The starting design is a nanobody that lies with all three of its CDR loops against the protein component of ribonuclease P from a Candidatus Parcubacteria bacterium. Every structure and binding outcome described here is a computer prediction, not a measurement.

The target sequence is: MEKIKRLQRKDFKEVLEKGKTINTSYLVLKYLKQNLPYFRLGILISKKVSKKATERNKIKRRIREIVRLNLPETSQKMDMVFIVIPGIKNEFSILKEKVLRIFEKLKNAE

The starting nanobody, numbered sequentially rather than by an antibody scheme, is: DVQLVESGGGSVQAGGSLRLSCAASGKTSIIYEMGWFRQAPGKEREGVAAGFLFGPITYYADSVKGRFTVSLDNAENTVYLQMNSLKPEDTALYYCAAEGWDLSGDDGGGEITYWGQGTQVTVSS

Predicted starting complex, target first:
């Protein structure tokens, strides 16, 4: 069974409004605990990160892959919205470092 | 959707200070950036200062660096612009702007900019 699914656009607003926040430099997580048996993932990137849609989509794909492979073990599943901050470097190792830092903080906040 | 209400404009002598404020209301959870633009008569609208609501990231036009400070109150969905050492060339209509996610679209979504009505700043020599 899938451990993570796509967060639908209609559900982003609740996570943004009611979710808790974990910050790192250039990458922010908003998250909201929920009762589904899987995580749901959304990613928001503004044109200020890059004016090229192809680059923004590449960042999204990399973050999705990193998250899928490194999901935290938590007592309750969550809706997660990653927000990419201008200045982020589109390098896989840097994106991975930031995602893993967020997941470490998320586990400690349990 | 999102409504922006500016206040704090007025007239001041060169060297003086003013503080602008702009409160956002409505669907504010989709806003990720708030800031200020200005337009002098006969000039194009230009960005002045902005702040990102998810972190301490700020941006300033070169012409205002060191004199203007943008700050954000996320709890009140309000952006401020502290304008010090004002010069006659700062005279303009100042617009509050907010950028947010357009969540009505498909995956990848769009961005939308909301504008206030503007507040006049006049700096006399």
């Amino acid at each position: 069974m899938e451990k993570i699914k796509r967060l639908q656009r209609k559900d982003f607003k609740e996570v943004l409004e009611k979710g808790k926040t974990i910050n790192t430099s250039y990458l922010v997580l908003k998250y909201l605990k929920q009762n589904l048996p899987y995580f749901r993932l959304g990613i928001l990137i503004s044109k200020k990160v890059s004016k090229k849609a192809t680059e923004r989509n590449k960042i999204k794909r990399r973050i999705r892959e990193i998250v899928r492979l490194n999901l935290p073990e938590t007592s309750q599943k969550m809706d997660m919205v990653f927000i990419v901050i201008p200045g982020i470097k589109n390098e896989f190792s840097i994106l991975k470092e930031k995602v893993l830092r967020i997941f470490e903080k998320l586990k400690n906040a349990e | 959707d999102v409504q922006l209400v500016e206040s704090g404009g007025g007239s001041v002598q060169a060297g003086g200070s003013l503080r602008l404020s702009c409160a956002a209301s409505g669907k504010t959870s989709i806003i990720y950036e708030m800031g200020w633009f200005r337009q002098a008569p006969g000039k194009e609208r230009e960005g002045v200062a902005a702040g990102f609501l998810f972190g301490p990231i700020t941006y300033y036009a070169d012409s205002v660096k060191g004199r203007f400070t943008v700050s954000l109150d996320n709890a009140e969905n309000t952006v401020y612009l502290q304008m010090n050492s004002l010069k006659p060339e700062d005279t303009a209509l100042y617009y509050c702007a907010a950028e947010g996610w357009d969540l009505s679209g498909d995956d990848g979504g769009g961005e939308i900019t909301y504008w206030g009505q503007g507040t006049q700043v006049t700096v006399s020599s």

In CDR1, Ser29 rests against the target's Leu16 and Glu17, Tyr32 meets its Ser46, and Lys27 sits near its like-charged Lys13. CDR2 brings Phe52, Phe54 and Ile57 to a hydrophobic patch formed by the target's Val28, Ile83, Ile85 and Pro86. In CDR3, Trp101 covers target residues Leu44 to Ser46, Leu103 meets Phe12 and Lys13, and Glu111 hydrogen-bonds to the backbone of Lys47. The binder's Glu33 and Glu99 both form salt bridges with the target's Lys48. Each mutant is built on the current lead, the best design so far, and compared with it.

What does Y32D+W101S+D107E do to the starting design? The modelled interface deteriorates sharply, and no reliable pose emerges. Asp107 had no steady contact, but Tyr32 and Trp101 both lay against the target around Ser46. Exchanging two broad rings for small polar side chains probably removes too much packing.

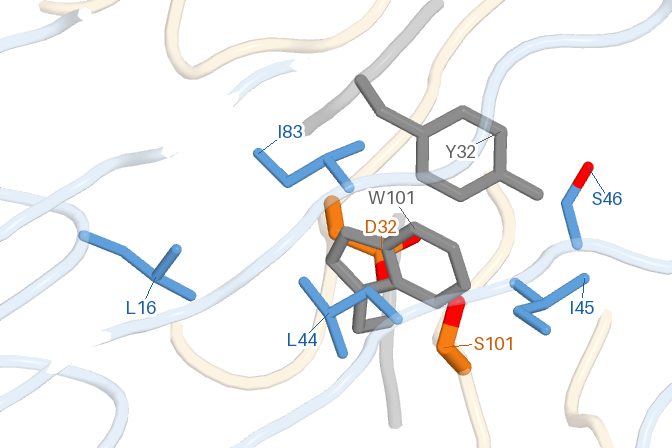
W101S and Y32D near the target's Leu44, Ile45 and Ser46, with old side chains gray, new ones orange and target residues blue. Here and below, any dashes link polar atoms that lie close in one sampled model; the text follows the consensus of the predictions, so the two can differ.

How does S29T+F54Y fare? It is predicted to impair binding. Thr29 loses the serine's hold on the target's Leu16 and Glu17, while Tyr54 leaves Val28 and Ile83 for Lys30. The whole pose shifts, and either mutation could be responsible.

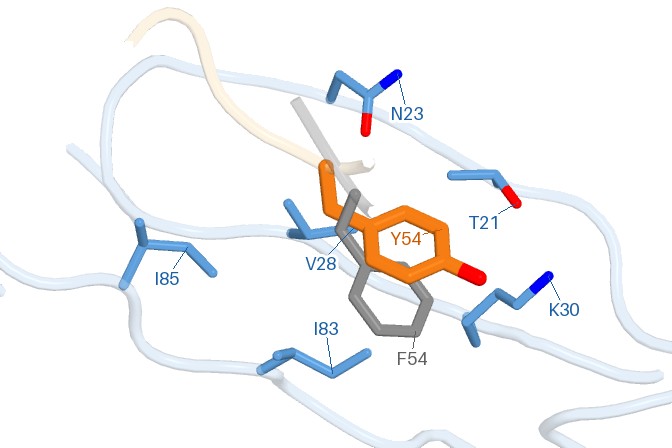
F54Y with the target's Val28, Lys30 and Ile83.

What about Y59L+G108R+G109T, spanning CDR2 and CDR3? This mutant underperforms in silico. Leu59 gives up a faint contact with the target's Pro86, and positions 108 and 109 still only graze Arg9. Such small changes explain little, though losing two flexible glycines may strain the loop.

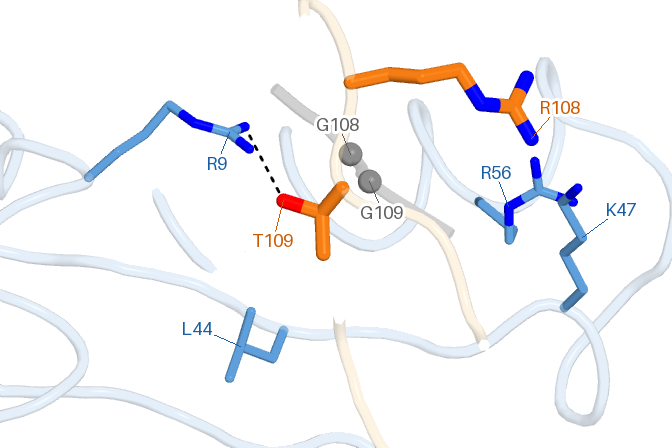
G108R and G109T near the target's Arg9, Lys47 and Arg56, with the old binder laid onto the new pose.

Does F52W+G105R+D106W change the picture? It is predicted to be neutral. Trp52 keeps the target's Ile85 and Pro86 and also reaches Lys48, while Trp106 leans on Arg9 and Arg105 finds no steady partner. The binder's Ile57 picks up Pro86 and its Glu111 slips off Ser46, with no net gain.

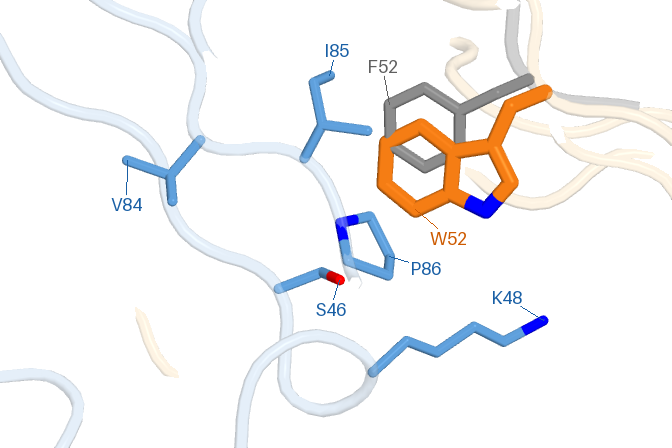
F52W beside the target's Lys48, Ile85 and Pro86.

What happens with E33W+F52M? Predicted binding suffers badly, leaving no trustworthy pose. The pair removes a salt bridge to the target's Lys48 and the ring that lay on Ile85 and Pro86. Tryptophan may be too bulky at position 33, and flexible methionine a poor substitute for a flat ring.

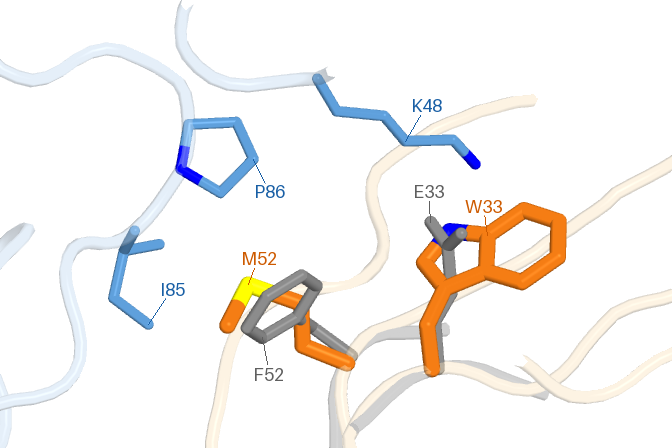
F52M and E33W, laid onto the earlier pose, near the target's Lys48, Ile85 and Pro86.

And S29D+F52L? The modelled interface deteriorates, and the binder's placement becomes uncertain. Aspartate puts a negative charge where Ser29 met the target's Glu17, which could be repulsive. Leucine stays hydrophobic but probably covers Ile85 and Pro86 less well than Phe52 did.

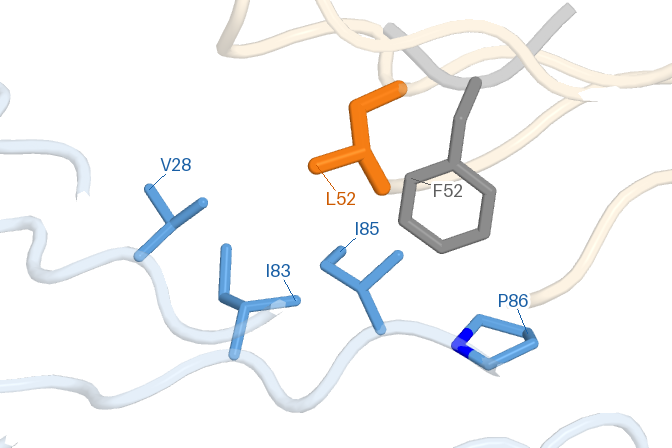
F52L with the target's Ile85 and Pro86.

What does the single mutation E33D do? The predicted outcome is essentially unchanged. Asp33, one carbon shorter, loses the glutamate's packing against the target's Lys48 but keeps the salt bridge, so that extra length seems dispensable.

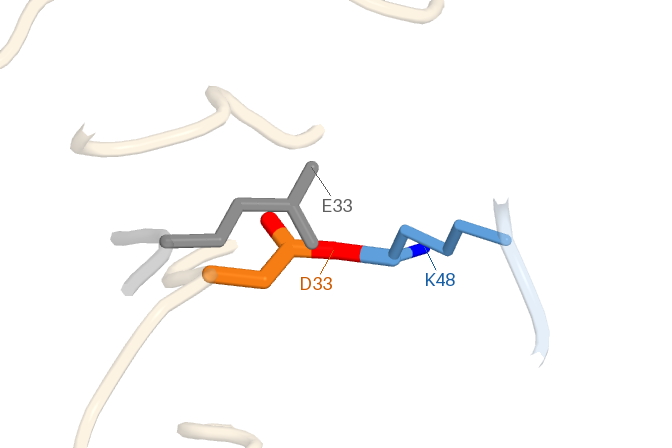
E33D and the target's Lys48.

How does G109N perform alone? It comes out level in silico. Where the CDR3 glycine only skimmed the target's Arg9, asparagine makes a hydrogen bond to Lys60. An exposed bond like this competes with water, which may be why it adds little.

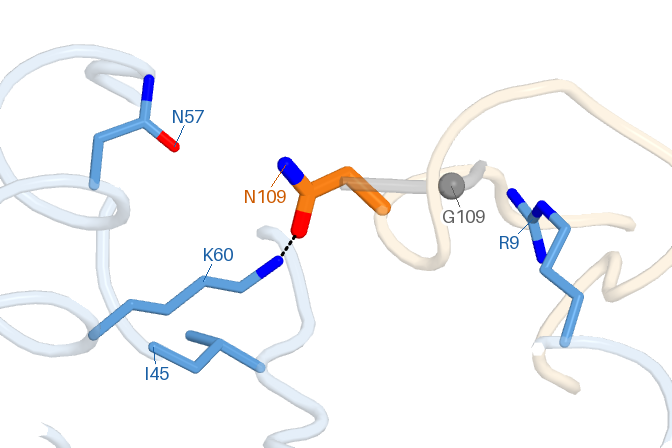
G109N among the target's Arg9, Asn57 and Lys60.

What comes of Y32N+E33I in CDR1? The pair is predicted to be neutral. Asn32 only brushes the target's Ser46 and Ile83, and Ile33 lies against Lys48 without a salt bridge. Elsewhere, the binder's Glu111 gains a hydrogen bond to Ser46 but stops packing against Lys47, and its Phe54 loses Ile83. Neither the ring at 32 nor the charge at 33 appears essential.

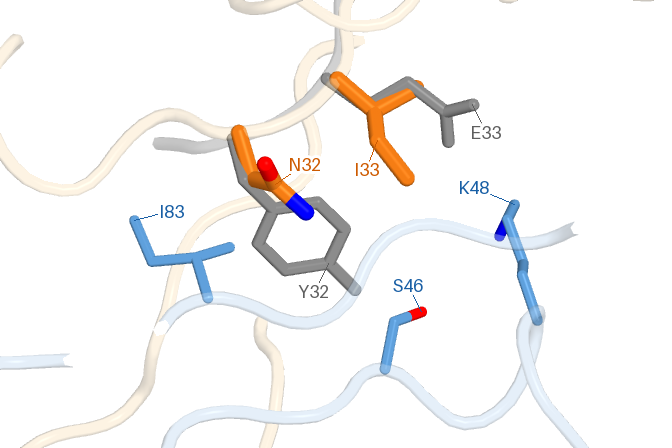
E33I and Y32N near the target's Ser46, Lys48 and Ile83.

Does F54N+G109D make a difference? The modelled interface is about as good as before. Asn54 trades the target's Val28 and Ile83 for Thr21 and a backbone hydrogen bond with Asn23. Asp109 forms salt bridges with Arg56 and Lys60, a natural match for that basic helix. These gains may be offset, since the binder's Glu99 also loses its bridge to Lys48.

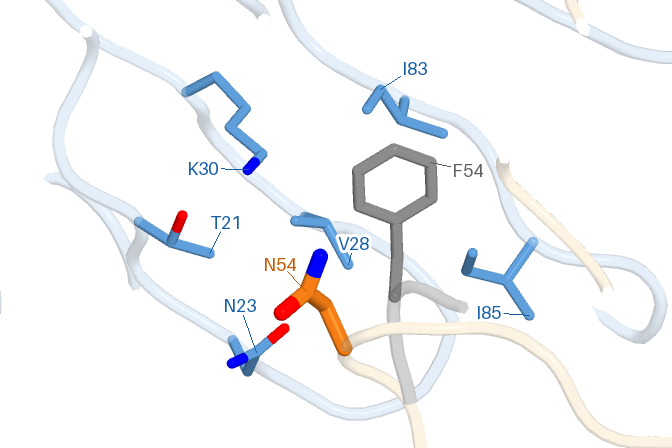
F54N with the target's Thr21, Asn23, Val28 and Ile83.

What is the effect of E33W+W101G? It is predicted to be deleterious, with no dependable pose. Glycine offers nothing to the target's Leu44, Ile45 and Ser46 in place of Trp101, and the bridge from Glu33 to Lys48 goes too. Both positions have changed in losing mutants before, so the blame cannot be divided.

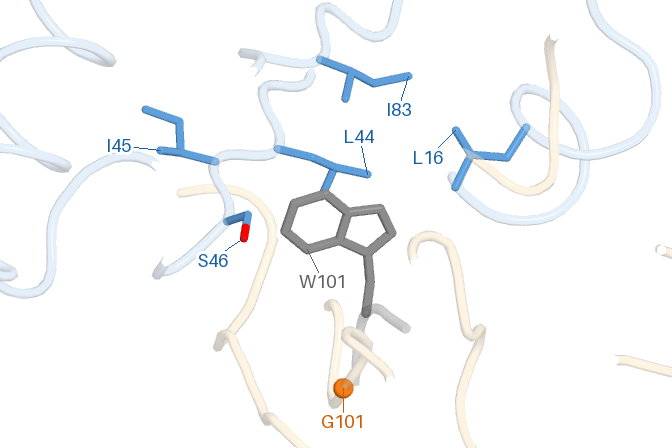
W101G beside the target's Leu44, Ile45 and Ser46.

How about K27V+I57L? The mutant underperforms in silico and finds no convincing placement. Valine removes a positive charge near the target's Lys13, which ought to be harmless, and leucine only reshapes the side chain that touched Ile85. The contacts offer no clear explanation.

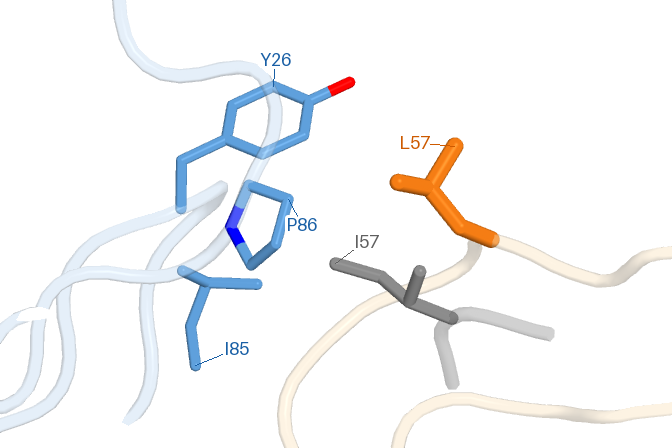
I57L near the target's Tyr26, Ile85 and Pro86.

Where does E33W+W101K+G109W land? It is predicted to impair binding, and the pose is again unresolved. Lysine replaces the ring over the target's Leu44 and Ile45 with a positive charge, an unlikely fit for a protein already rich in lysine and arginine. The new tryptophans at 33 and 109 may add crowding.

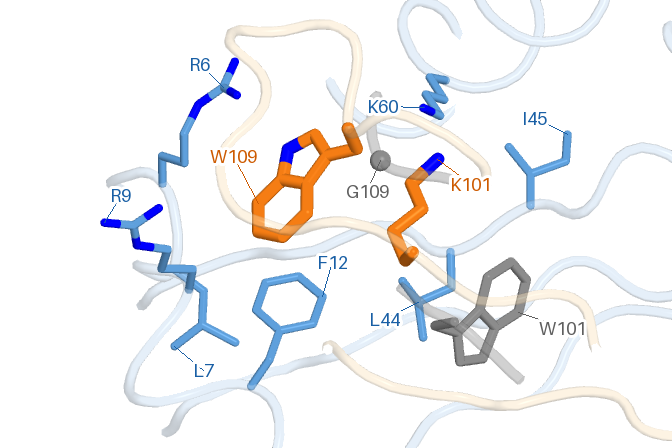
W101K and G109W near the target's Arg9, Leu44, Ile45 and Lys60.

What does S29K+D106F+D107P bring? The modelled interface deteriorates, without a credible pose. Ser29 touched the target's Leu16 and Glu17, whereas the two CDR3 aspartates made little or no contact. Plausibly, the added net positive charge suits this basic target poorly, or proline distorts the loop.

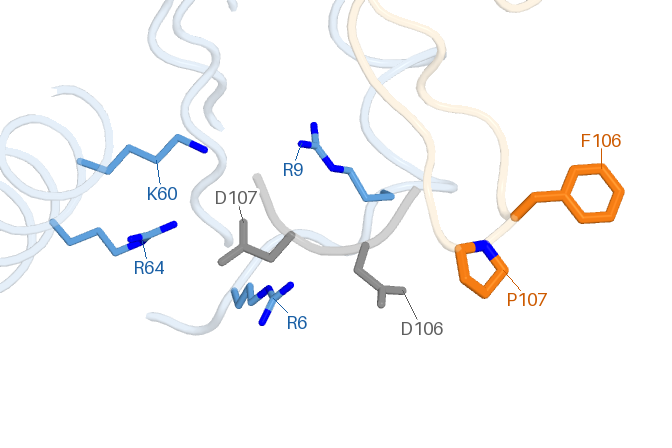
D106F and D107P, laid onto the earlier pose, near the target's Arg9, Lys60 and Arg64.

What happens with S29Y+F52W+G109N? The mutant outperforms the start in silico and becomes the current lead. Tyr29 spans the target's Lys13, Leu16 and Glu17, Trp52 holds Ile85 and Pro86, and Asn109 lightly touches Ile45, Asn57 and Lys60. The binder's Asp107 gains a backbone hydrogen bond with Lys60, while its Lys27 and Leu103 move away from Lys13. Since F52W and G109N appeared in neutral mutants, the broader helix contact of Tyr29 is a tempting explanation, but it is never tested alone.

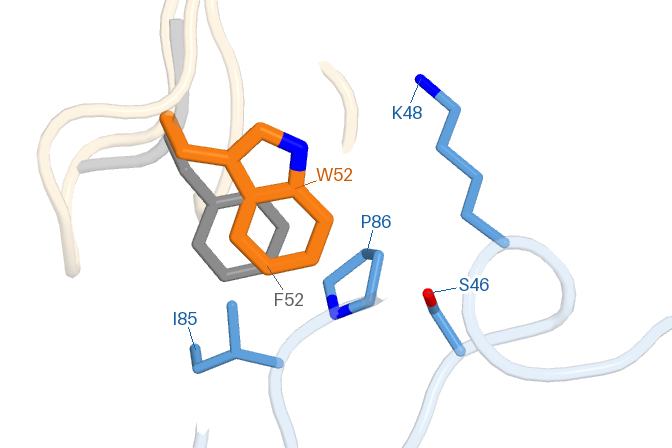
F52W with the target's Lys48, Ile85 and Pro86.

How does S104L+G108K fare on this new background? It is predicted to be neutral. Leu104 skims the target's Arg9 just as serine did, and Lys108 loses the glycine's faint contacts with Leu44, Ile45 and Lys60. Neither position seems to bear much load.

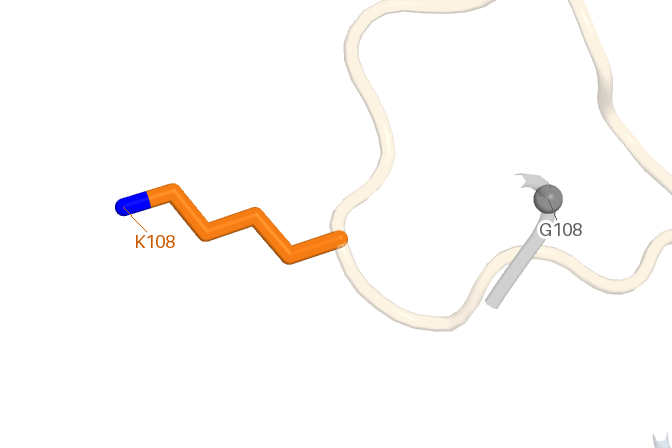
G108K, with the old binder laid onto the new pose and no target residue close enough to draw.

What does F54Y do by itself? The modelled interface improves, and this mutant takes over as the current lead. Phe54 was touching only the target's Ile83, whereas Tyr54 also reaches Val28 and Lys30. A ring with a polar tip plausibly suits a hydrophobic patch edged by lysine. Its earlier loss alongside S29T may therefore reflect that partner or the different background.

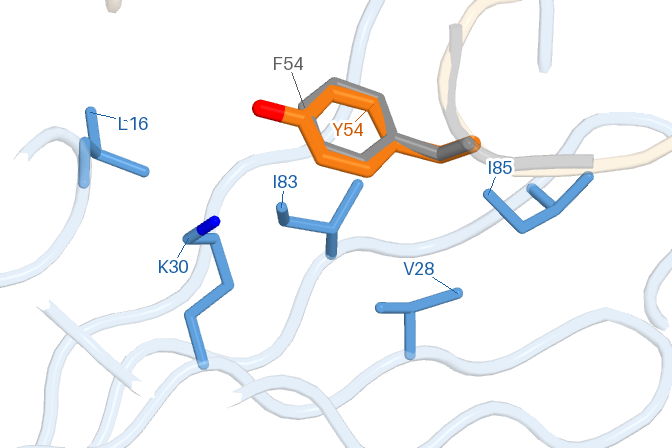
F54Y against the target's Val28, Lys30 and Ile83.

Does G110K matter? Predicted binding hardly moves. Neither glycine nor lysine makes steady contact with the target from this CDR3 position, so the charge probably just sits in solvent.

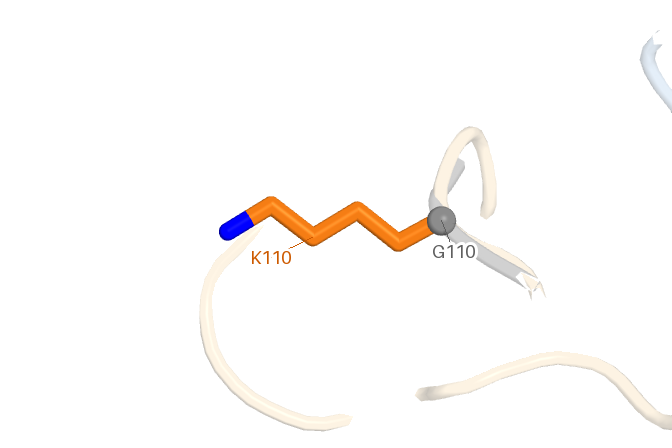
G110K, with no target residue close enough to draw.

And G55A+E99Y? The pair is predicted to be beneficial and is carried forward. Ala55 adds a methyl group against the target's Ile85, where glycine had no steady contact. Glu99 was by now only grazing Lys48, and Tyr99 has no lasting partner. The binder's Tyr54 lets go of Val28, and its Glu33 stops packing against Lys48. The new hydrophobic contact is the visible gain, though neither mutation is isolated.

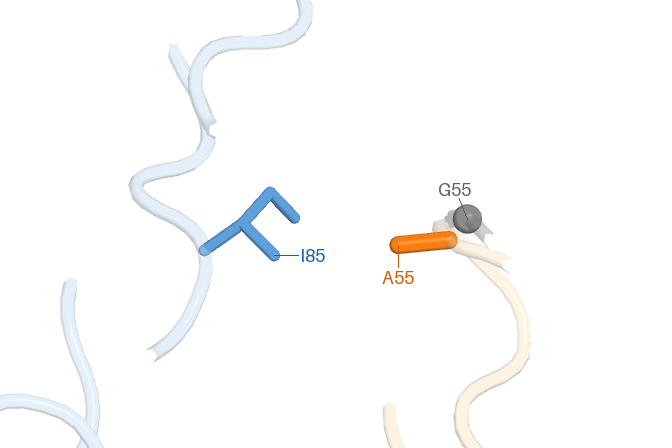
G55A beside the target's Ile85.

That mutant is the best overall. It carries S29Y+F52W+F54Y+G55A+E99Y+G109N, has a confidently modelled interface, and far outperforms the start in silico.

Its sequence is: DVQLVESGGGSVQAGGSLRLSCAASGKTYIIYEMGWFRQAPGKEREGVAAGWLYAPITYYADSVKGRFTVSLDNAENTVYLQMNSLKPEDTALYYCAAYGWDLSGDDGNGEITYWGQGTQVTVSS

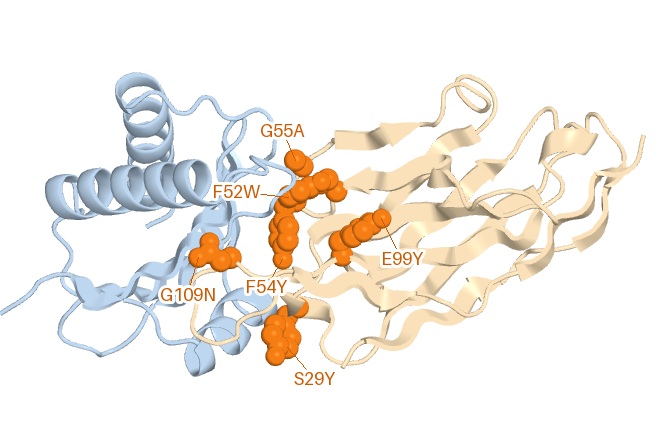
The final complex, with the target pale blue, the binder pale orange and side chains that differ from the start as orange spheres.

So what does this target want? The predictions favor aromatic side chains on its hydrophobic surfaces: Tyr29 on the helix bearing Leu16, Trp52 over Ile85 and Pro86, Tyr54 on Ile83, and Trp101 on Leu44 and Ile83. The binder's Ala55 and Leu103 add nonpolar contacts with Ile85 and Phe12. Around these, acidic or polar groups suit the basic residues, with Glu33 at the target's Lys48, Glu111 at the Lys47 backbone, and Asp107 and Asn109 at Lys60. Extra polar bonds, however, do not reliably improve the predictions.

The changes to avoid are replacing Trp101, losing the ring at binder position 52, and putting tryptophan at 33 or a charge at 29. Every mutant with one of these underperforms in silico, although each also carries other mutations. Adding positive charge to CDR3 brings no predicted benefit.